The surface this binder covers is formed by helices and loops of PTS sugar transporter subunit IIA from Oscillibacter. It combines an exposed hydrophobic stretch of helix with polar loops and charged side chains. The binder is a 75-residue minibinder with two helices joined by a loop.

The target sequence: MKEQIPKFTHFLKGKAAAVSDSDILEKKNIVLNCKSVAPEEAIRACGKLMLESGYIEDGYIQAMLERDSGDSAAVGSHVAIPHGTKDSLEFIQRTGVAVMTYPDGIQWDGRVVRLVIGIASKGEEHLELLNRIVEMIQSEEDTDALVDNATEEELYRQLNG

The starting binder: MEMSESEKKEKIKKRIEKLEEQLKNYLEIVKSELKQELESKEFDIEKIKIILKSAKEKMEKMIDQALEEIEEDLQ

Predicted structure:
């Protein structure tokens, strides 16, 4: 730990604000029980939530679609994690997440997806966020239990905890 | 209370199936992150190393946790 007072003092001020602003998932960005749609529409839906929350600029939504077309956001266990290309990080204004559930499932690149977690993140926060999501989603059974039973409050706490 | 050998085998099978699913899901994420670095105009070898190191640590933790859970199940 370095002595340098300016960094530590700035960190303390930012920490108080960052605790307020560090909720990467706001409750308004949790939308439960959505009707099944095509993968492109699901990506646009979570992108719209992140755009309206100020996490991203519009160009990031196009980047999420581009990435999915080349490398599917569907990752197994009924989960998709749409996020943008490496070249789209300039469109990210702050780290944030949108969560949408699809009880009847979406056919997505040969998989069934019931939980969509859209992500805007960069730097070291990106890998930490992905690892946190992996800890939450360990199996199809875990995903299905979340989709069938979890409240907005439970999802909020798991992803911000 | 002592479990039968058949009950022990079934618990172990279930734990291994869950571990397999966890590792497969995580590998898809790691592959996607690596693919982004490799296909970008200016790939960053240091970022690739960071992703791989993080993946090694996470998968080792998953395996360690599965082993601990199996040992607890068999008590």
């Amino acid at each position: 730990m370095k002595e340098q007072i300016p960094k530590f003092t700035h960190f303390l001020k930012g920490k108080a604000a960052a605790v307020s602003d560090s909720d990467i998932l706001e409750k308004k960005n949790i939308v439960l029980n959505c009707k099944s749609v095509a993968p492109e529409e699901a990506i646009r839906a979570c992108g719209k939530l992140m755009l309206e929350s100020g996490y991203i600029e519009d160009g990031y939504i196009q980047a999420m679609l581009e990435r999915d077309s080349g490398d599917s956001a569907a990752v197994g266990s009924h989960v998709a994690i749409p996020h943008g290309t490496k070249d789209s990080l300039e469109f990210i204004q702050r780290t944030g997440v949108a969560v949408m559930t699809y009880p009847d499932g979406i056919q997505w690149d040969g998989r069934v997806v019931r939980l969509v977690i859209g992500i805007a993140s960069k730097g070291e926060e990106h890998l930490e966020l992905l690892n946190r999501i992996v800890e939450m989603i360990q199996s199809e059974e875990d995903t299905d239990a979340l989709v069938d039973n979890a409240t907005e409050e439970e999802l909020y706490r798991q992803l911000n905890g | 209370m002592e479990m039968s050998e058949s009950e022990k085998k079934e618990k172990i099978k279930k734990r291994i199936e869950k571990l397999e699913e966890q590792l497969k899901n995580y590998l898809e994420i790691v592959k996607s992150e690596l693919k982004q670095e490799l296909e970008s105009k200016e790939f960053d070898i240091e970022k690739i190393k960071i992703i791989l190191k993080s993946a090694k640590e996470k998968m080792e933790k998953m395996i360690d946790q599965a082993l601990e859970e199996i040992e607890e199940d068999l008590q």

At the outset, the first helix makes most of the contacts. Binder I29 rests against target V75, I81 and L130, while binder E33 forms a salt bridge with target R67 and hydrogen bonds with H83 and H126. The binder's loop meets target K86, and its second helix lies along target L127, N131 and E135.

Every structure and binding outcome here is computed rather than measured. Each variant is built on the best design so far, the incumbent, and compared with it. Substitutions always refer to the binder.

Changing Q to M at position 22 and K to Y at position 47 yields a binder predicted to grip the target more firmly than the starting design. In the first helix, M22 lies against target Q138, as the glutamine did. In the second, K47 had no lasting contact, whereas Y47 leans on target G123 and L127 and hydrogen bonds to the G123 backbone. Binder I50 also meets target E124. Tyrosine's broad ring and polar tip plausibly help, though this variant cannot divide the credit. Both substitutions are kept.

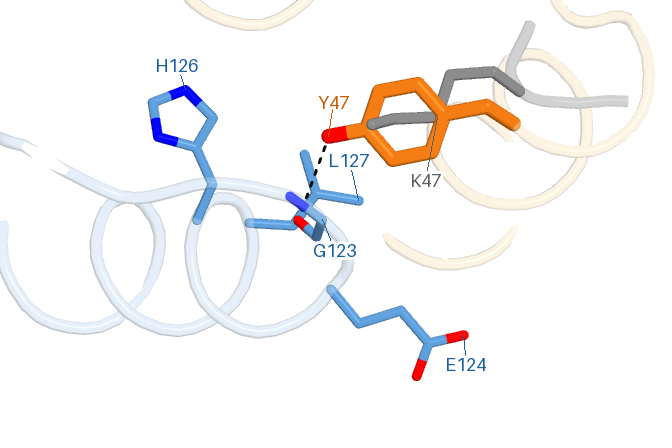
K to Y at position 47 beside target G123, E124, H126 and L127, with the old side chain gray, the new one orange and target residues blue. Each close-up shows one of several predicted models, with close polar atoms joined by dashes; the text counts only contacts that most of the models share.

The variant with Q to R at position 36, E to A at 42, I to R at 50 and I to Q at 51 is expected to bind far less avidly than the incumbent. R36, in the first helix, hydrogen bonds to target H126 and the G84 backbone, but puts positive charge beside target R67 and K86, which may be costly. R50 loses target E124, while A42 and Q51 keep their predecessors' contacts. No single substitution can be blamed, and all are dropped.

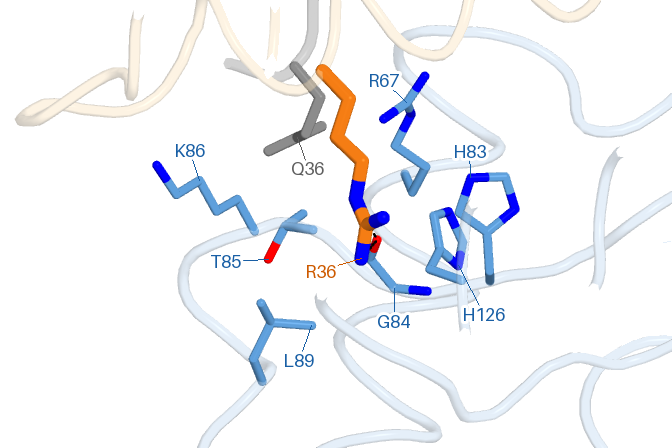
Q to R at position 36, with target R67, H83, G84, K86 and H126.

The model suggests that K to Q at position 35 leaves affinity about where it was. This first-helix lysine only grazes target G70 and D71, and glutamine grazes D71, so the charge seems to matter little. K35 stays.

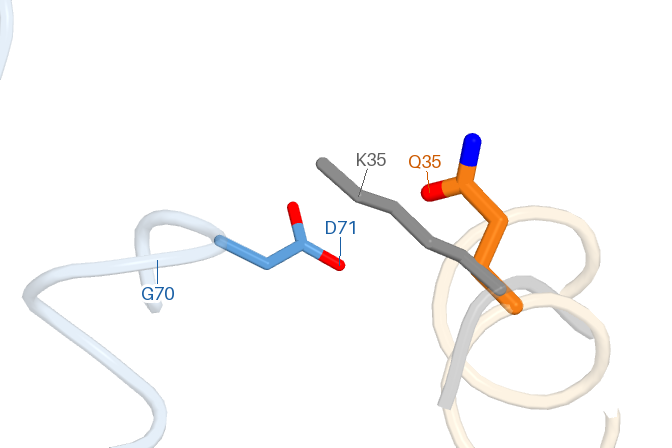
K to Q at position 35, with target G70 and D71.

Changing I to L at position 50 yields a binder predicted to hold the target more firmly. Isoleucine touched target E124, and leucine reaches L127 as well. Binder S54 also settles against L127, although binder K58 loses some contact with target E135. Leucine branches farther from the backbone, which probably lets it cover this hydrophobic spot better. L50 joins the incumbent.

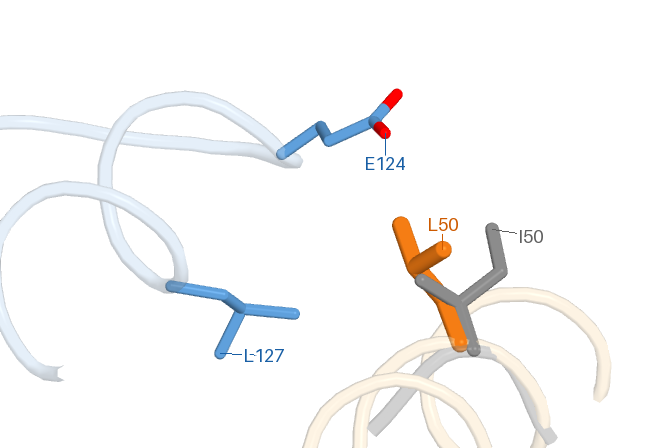
I to L at position 50, with target E124 and L127.

The variant with Q to W at position 36 and Q to N at 65 is expected to bind much less avidly. W36 adds target K86 and L89 to glutamine's contacts with R67 and T85, while binder S54 loses target L127. N65 gives up only a faint touch on target H10. A bulky ring may suit the polar site around position 36 poorly, despite touching more of it. Neither substitution is kept.

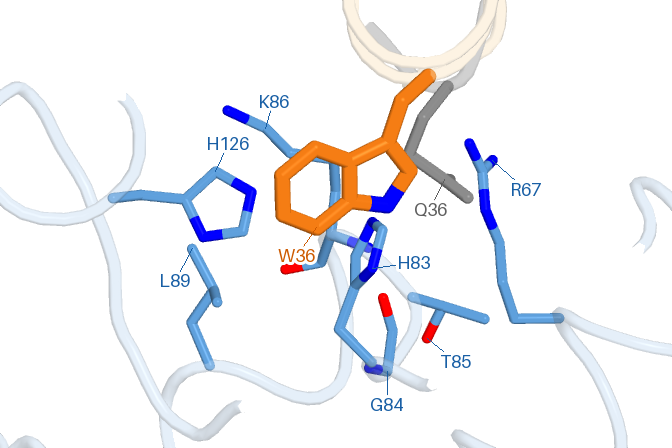
Q to W at position 36, with target R67, T85, K86 and L89.

The model suggests that Y to T at position 47 leaves affinity lower than before. Threonine makes no lasting contact, forfeiting both the hydrogen bond to target G123 and the ring's cover of G123 and L127. It appears too short to span the gap. This single change supports a real role for Y47, which stays.

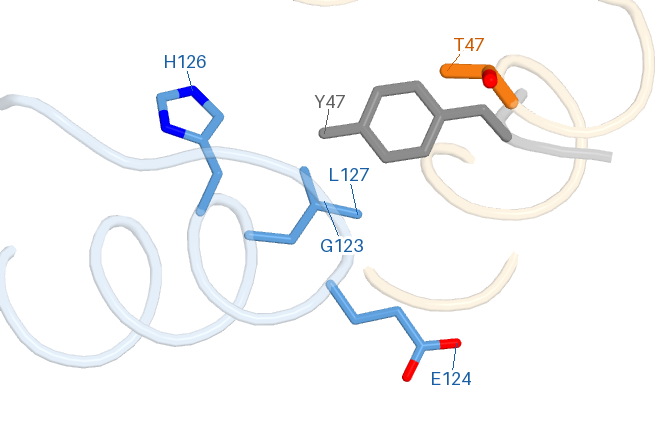
Y to T at position 47, with target G123, E124, H126 and L127.

Changing I to V at position 70 yields a binder predicted to grip about as firmly as the incumbent. Neither side chain, late in the second helix, engages the target, and isoleucine is retained.

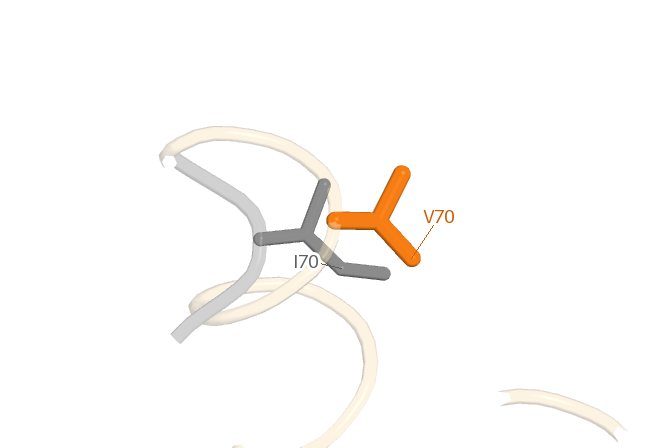
I to V at position 70, with no target residue near enough to draw.

The variant with Q to N at position 36, S to N at 54, M to Q at 62 and Q to K at 65 is predicted to bind more avidly. N36 stays against target R67 and T85 and hydrogen bonds to the K86 backbone. N54 keeps serine's contacts with target L127 and N131. Where M62 only brushed target V134, Q62 hydrogen bonds to E135 and Q138, and K65 comes just within reach of the same pair. Binder K41 also gains a backbone hydrogen bond with target D87. Better polar pairing may explain the gain, and the substitutions go forward as a group.

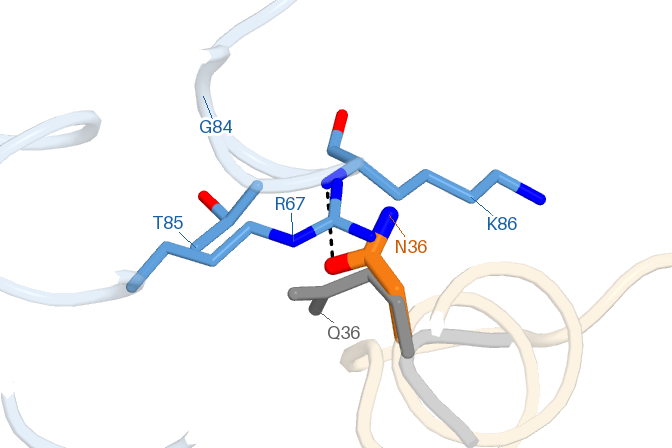
Q to N at position 36, with target R67, G84, T85 and K86.

The model suggests that K to F at position 58 leaves affinity higher than before. This second-helix lysine touched target N131 and formed a salt bridge with E135. Phenylalanine lies across N131, V134 and E135, while binder K61 takes over the salt bridge, although binder Q62 loses its bond to target Q138. The ring probably pays by covering hydrophobic surface while a neighbour satisfies the charge. F58 is kept.

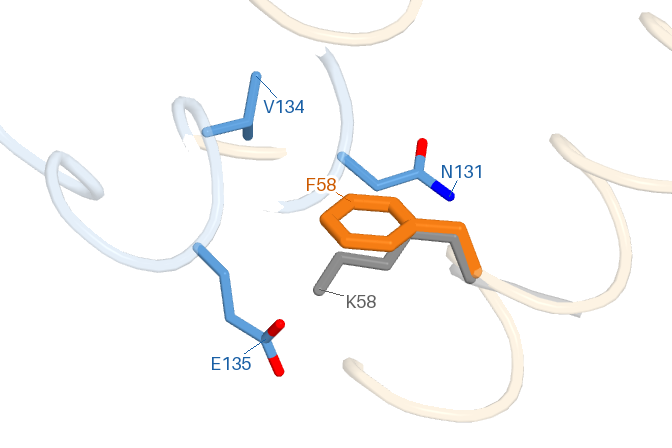
K to F at position 58, with target N131, V134 and E135.

Changing E to L at position 5, N to T at 25, S to G at 32 and N to Q at 36 yields a binder predicted to grip about as firmly. Position 5 is off the interface. T25 keeps the hydrogen bond to target S77 but loses G76. G32 retains only a backbone bond to target R67, giving up serine's side-chain bonds to R67 and D71, and Q36 still bonds to the target K86 backbone. The losses seem minor or offset, and the incumbent stands.

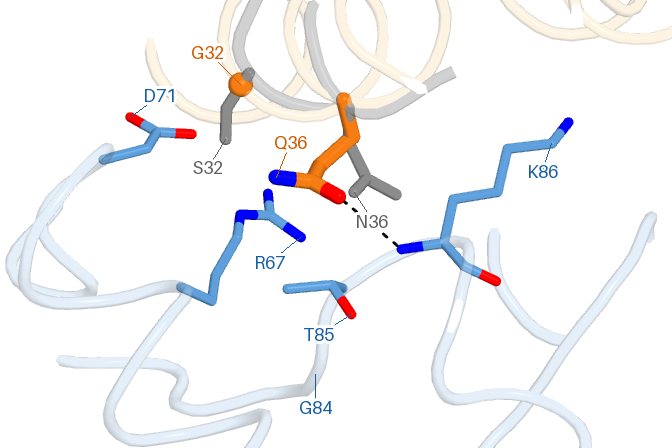
N to Q at position 36 and S to G at 32, with target R67, D71, T85 and K86.

The variant with N to W at position 36 and Y to L at 47 is predicted to bind less avidly. W36 reaches target G70 and D71 but loses the hydrogen bond to the K86 backbone. L47, like threonine earlier, fails to engage target G123 or L127. Either change could be responsible, and both are discarded.

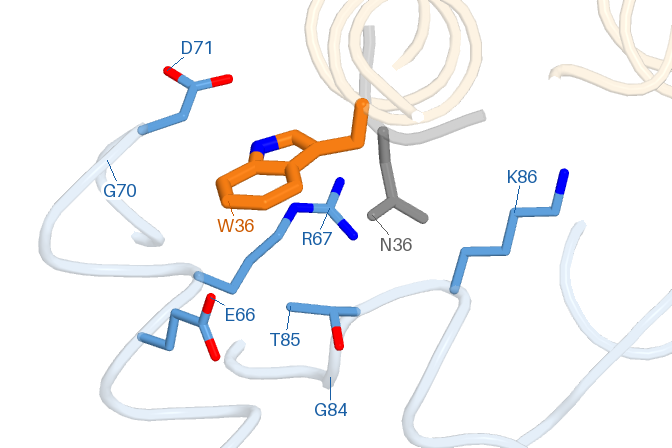
N to W at position 36, with target R67, G70, D71, T85 and K86.

The model suggests that L to F at position 19 with E to N at 42 leaves affinity essentially unchanged. Position 19 has no lasting target contact either way. In the loop, E42's backbone bond to target K86 fades to a glancing touch with asparagine, so that bond may be dispensable. Neither is adopted.

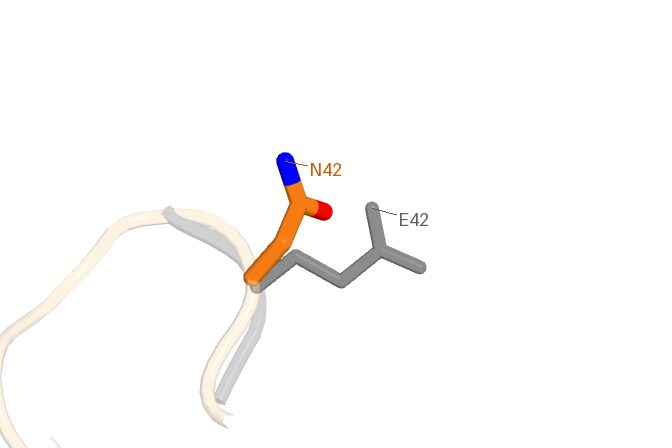
E to N at position 42, with no target residue near enough to draw.

Changing N to Q at position 36 alone yields a binder predicted to grip just as firmly. Both amides rest on target R67 and T85 and bond to the K86 backbone, though binder K41 now loses target D87. N36 stays, but it is unlikely to explain the gain of the group that introduced it.

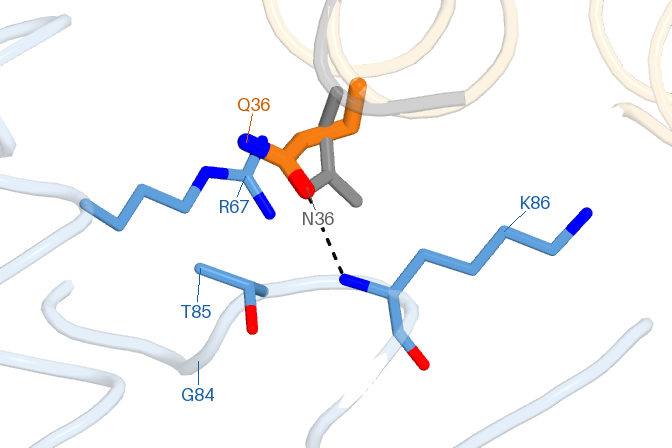
N to Q at position 36, with target R67, G84, T85 and K86.

The variant with N to T at position 54 is expected to bind about as well as the incumbent. Threonine stays against target L127 but loses the hydrogen bond to N131, which therefore seems to add little. N54 remains.

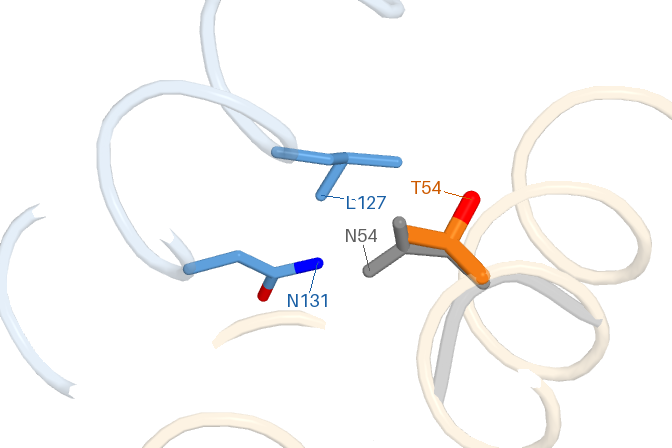
N to T at position 54, with target L127 and N131.

The model suggests that E to Q at position 39, E to N at 42, L to I at 50 and F to L at 58 together leave affinity lower. Q39 makes no lasting contact, and N42 keeps the backbone bond to target K86. I50 loses target L127 and L58 loses V134, undoing hydrophobic contacts that came with earlier gains. That is the likeliest cause, and the set is dropped.

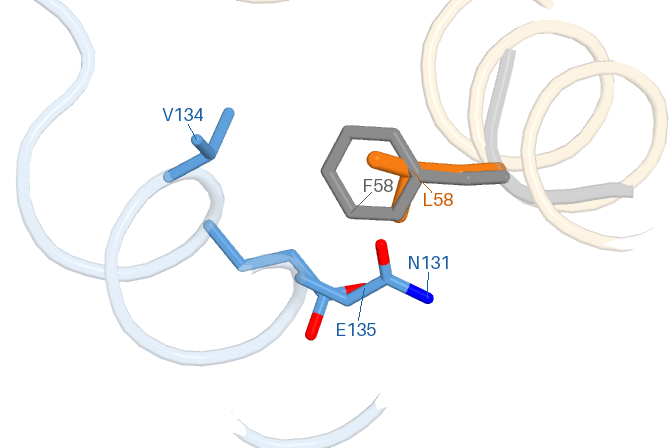
F to L at position 58, with target N131, V134 and E135.

Changing S to W at position 32, N to R at 36, S to Y at 40 and E to D at 42 yields a binder predicted to grip less firmly. W32 trades serine's side-chain hydrogen bonds for contact with target R67, D71 and H83, and R36 again bonds to target G84 and H126. In the loop, Y40 bonds to target D87 and D42 pairs with K86. However, binder E33 loses its salt bridge to target R67, and binder E28 its bridge to R111. Crowding near R67 may outweigh the additions, and none is kept.

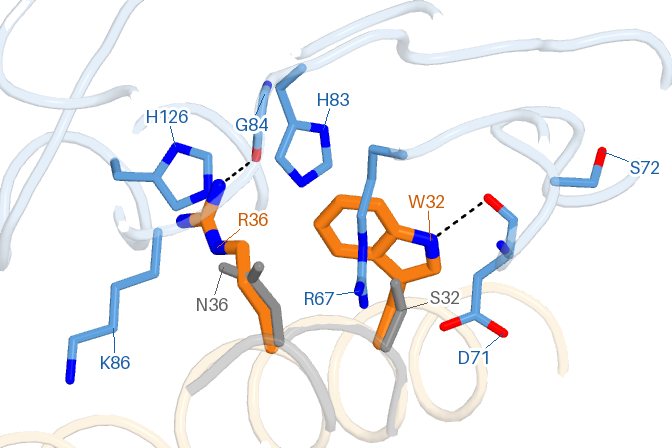
N to R at position 36 and S to W at 32, with target R67, D71, H83, G84 and H126.

The variant with K to I at position 18, S to Y at 32, E to W at 33 and S to D at 40 is expected to bind far less avidly. I18 loses lysine's salt bridge to target D142, and Y32 lies against target R67 and H83 but no longer bonds to D71. W33 covers target H126, L127 and L130 at the expense of glutamate's bonds to R67 and H83. D40 gains a salt bridge to target K86, which apparently cannot offset the lost pairings. The incumbent stands.

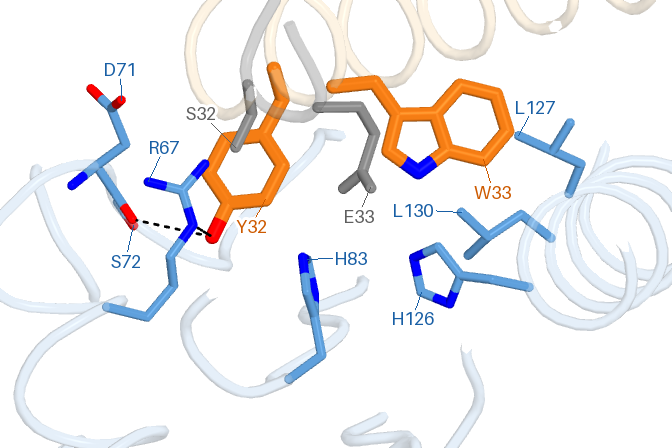
S to Y at position 32 and E to W at 33, with target R67, D71, H83, H126 and L130.

The best design overall carries M22, N36, Y47, L50, N54, F58, Q62 and K65. It is predicted to bind far more strongly than the starting design, with a confidently modelled interface.

Its sequence: MEMSESEKKEKIKKRIEKLEEMLKNYLEIVKSELKNELESKEFDIEYIKLILKNAKEFMEKQIDKALEEIEEDLQ

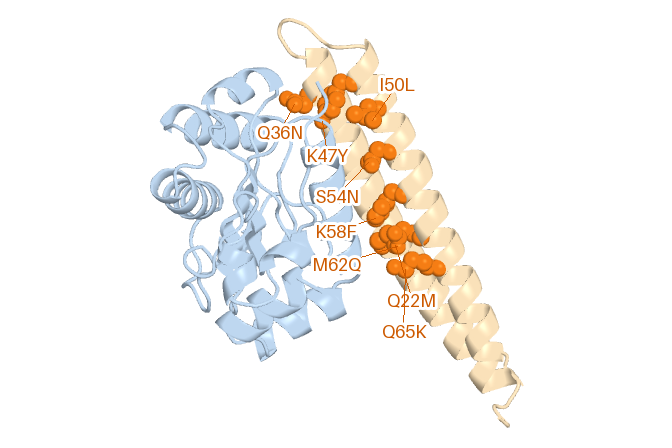
The whole final complex, with the target pale blue, the binder pale orange and side chains that differ from the start as orange spheres.

For this target, the predictions most clearly favor hydrophobic cover from the binder's second helix: tyrosine at 47 reaching target G123 and L127, leucine at 50 against L127, and phenylalanine at 58 over V134. Polar and basic residues at 61, 62 and 65 complement target E135, though their separate contributions are untested.

Along the first helix, the favored designs keep I29 against target V75 and L130, K18 paired with target D142, and E33 bonded to target R67, H83 and H126. They have a small residue at 32 and an amide, asparagine or glutamine, at 36. The predictions argue against shrinking 47 or 58, and against aromatics at 32, 33 or 36 or arginine at 36, although these large residues were only tried alongside other substitutions. Around target R67, modest polar side chains appear to serve better than bulky ones that touch more.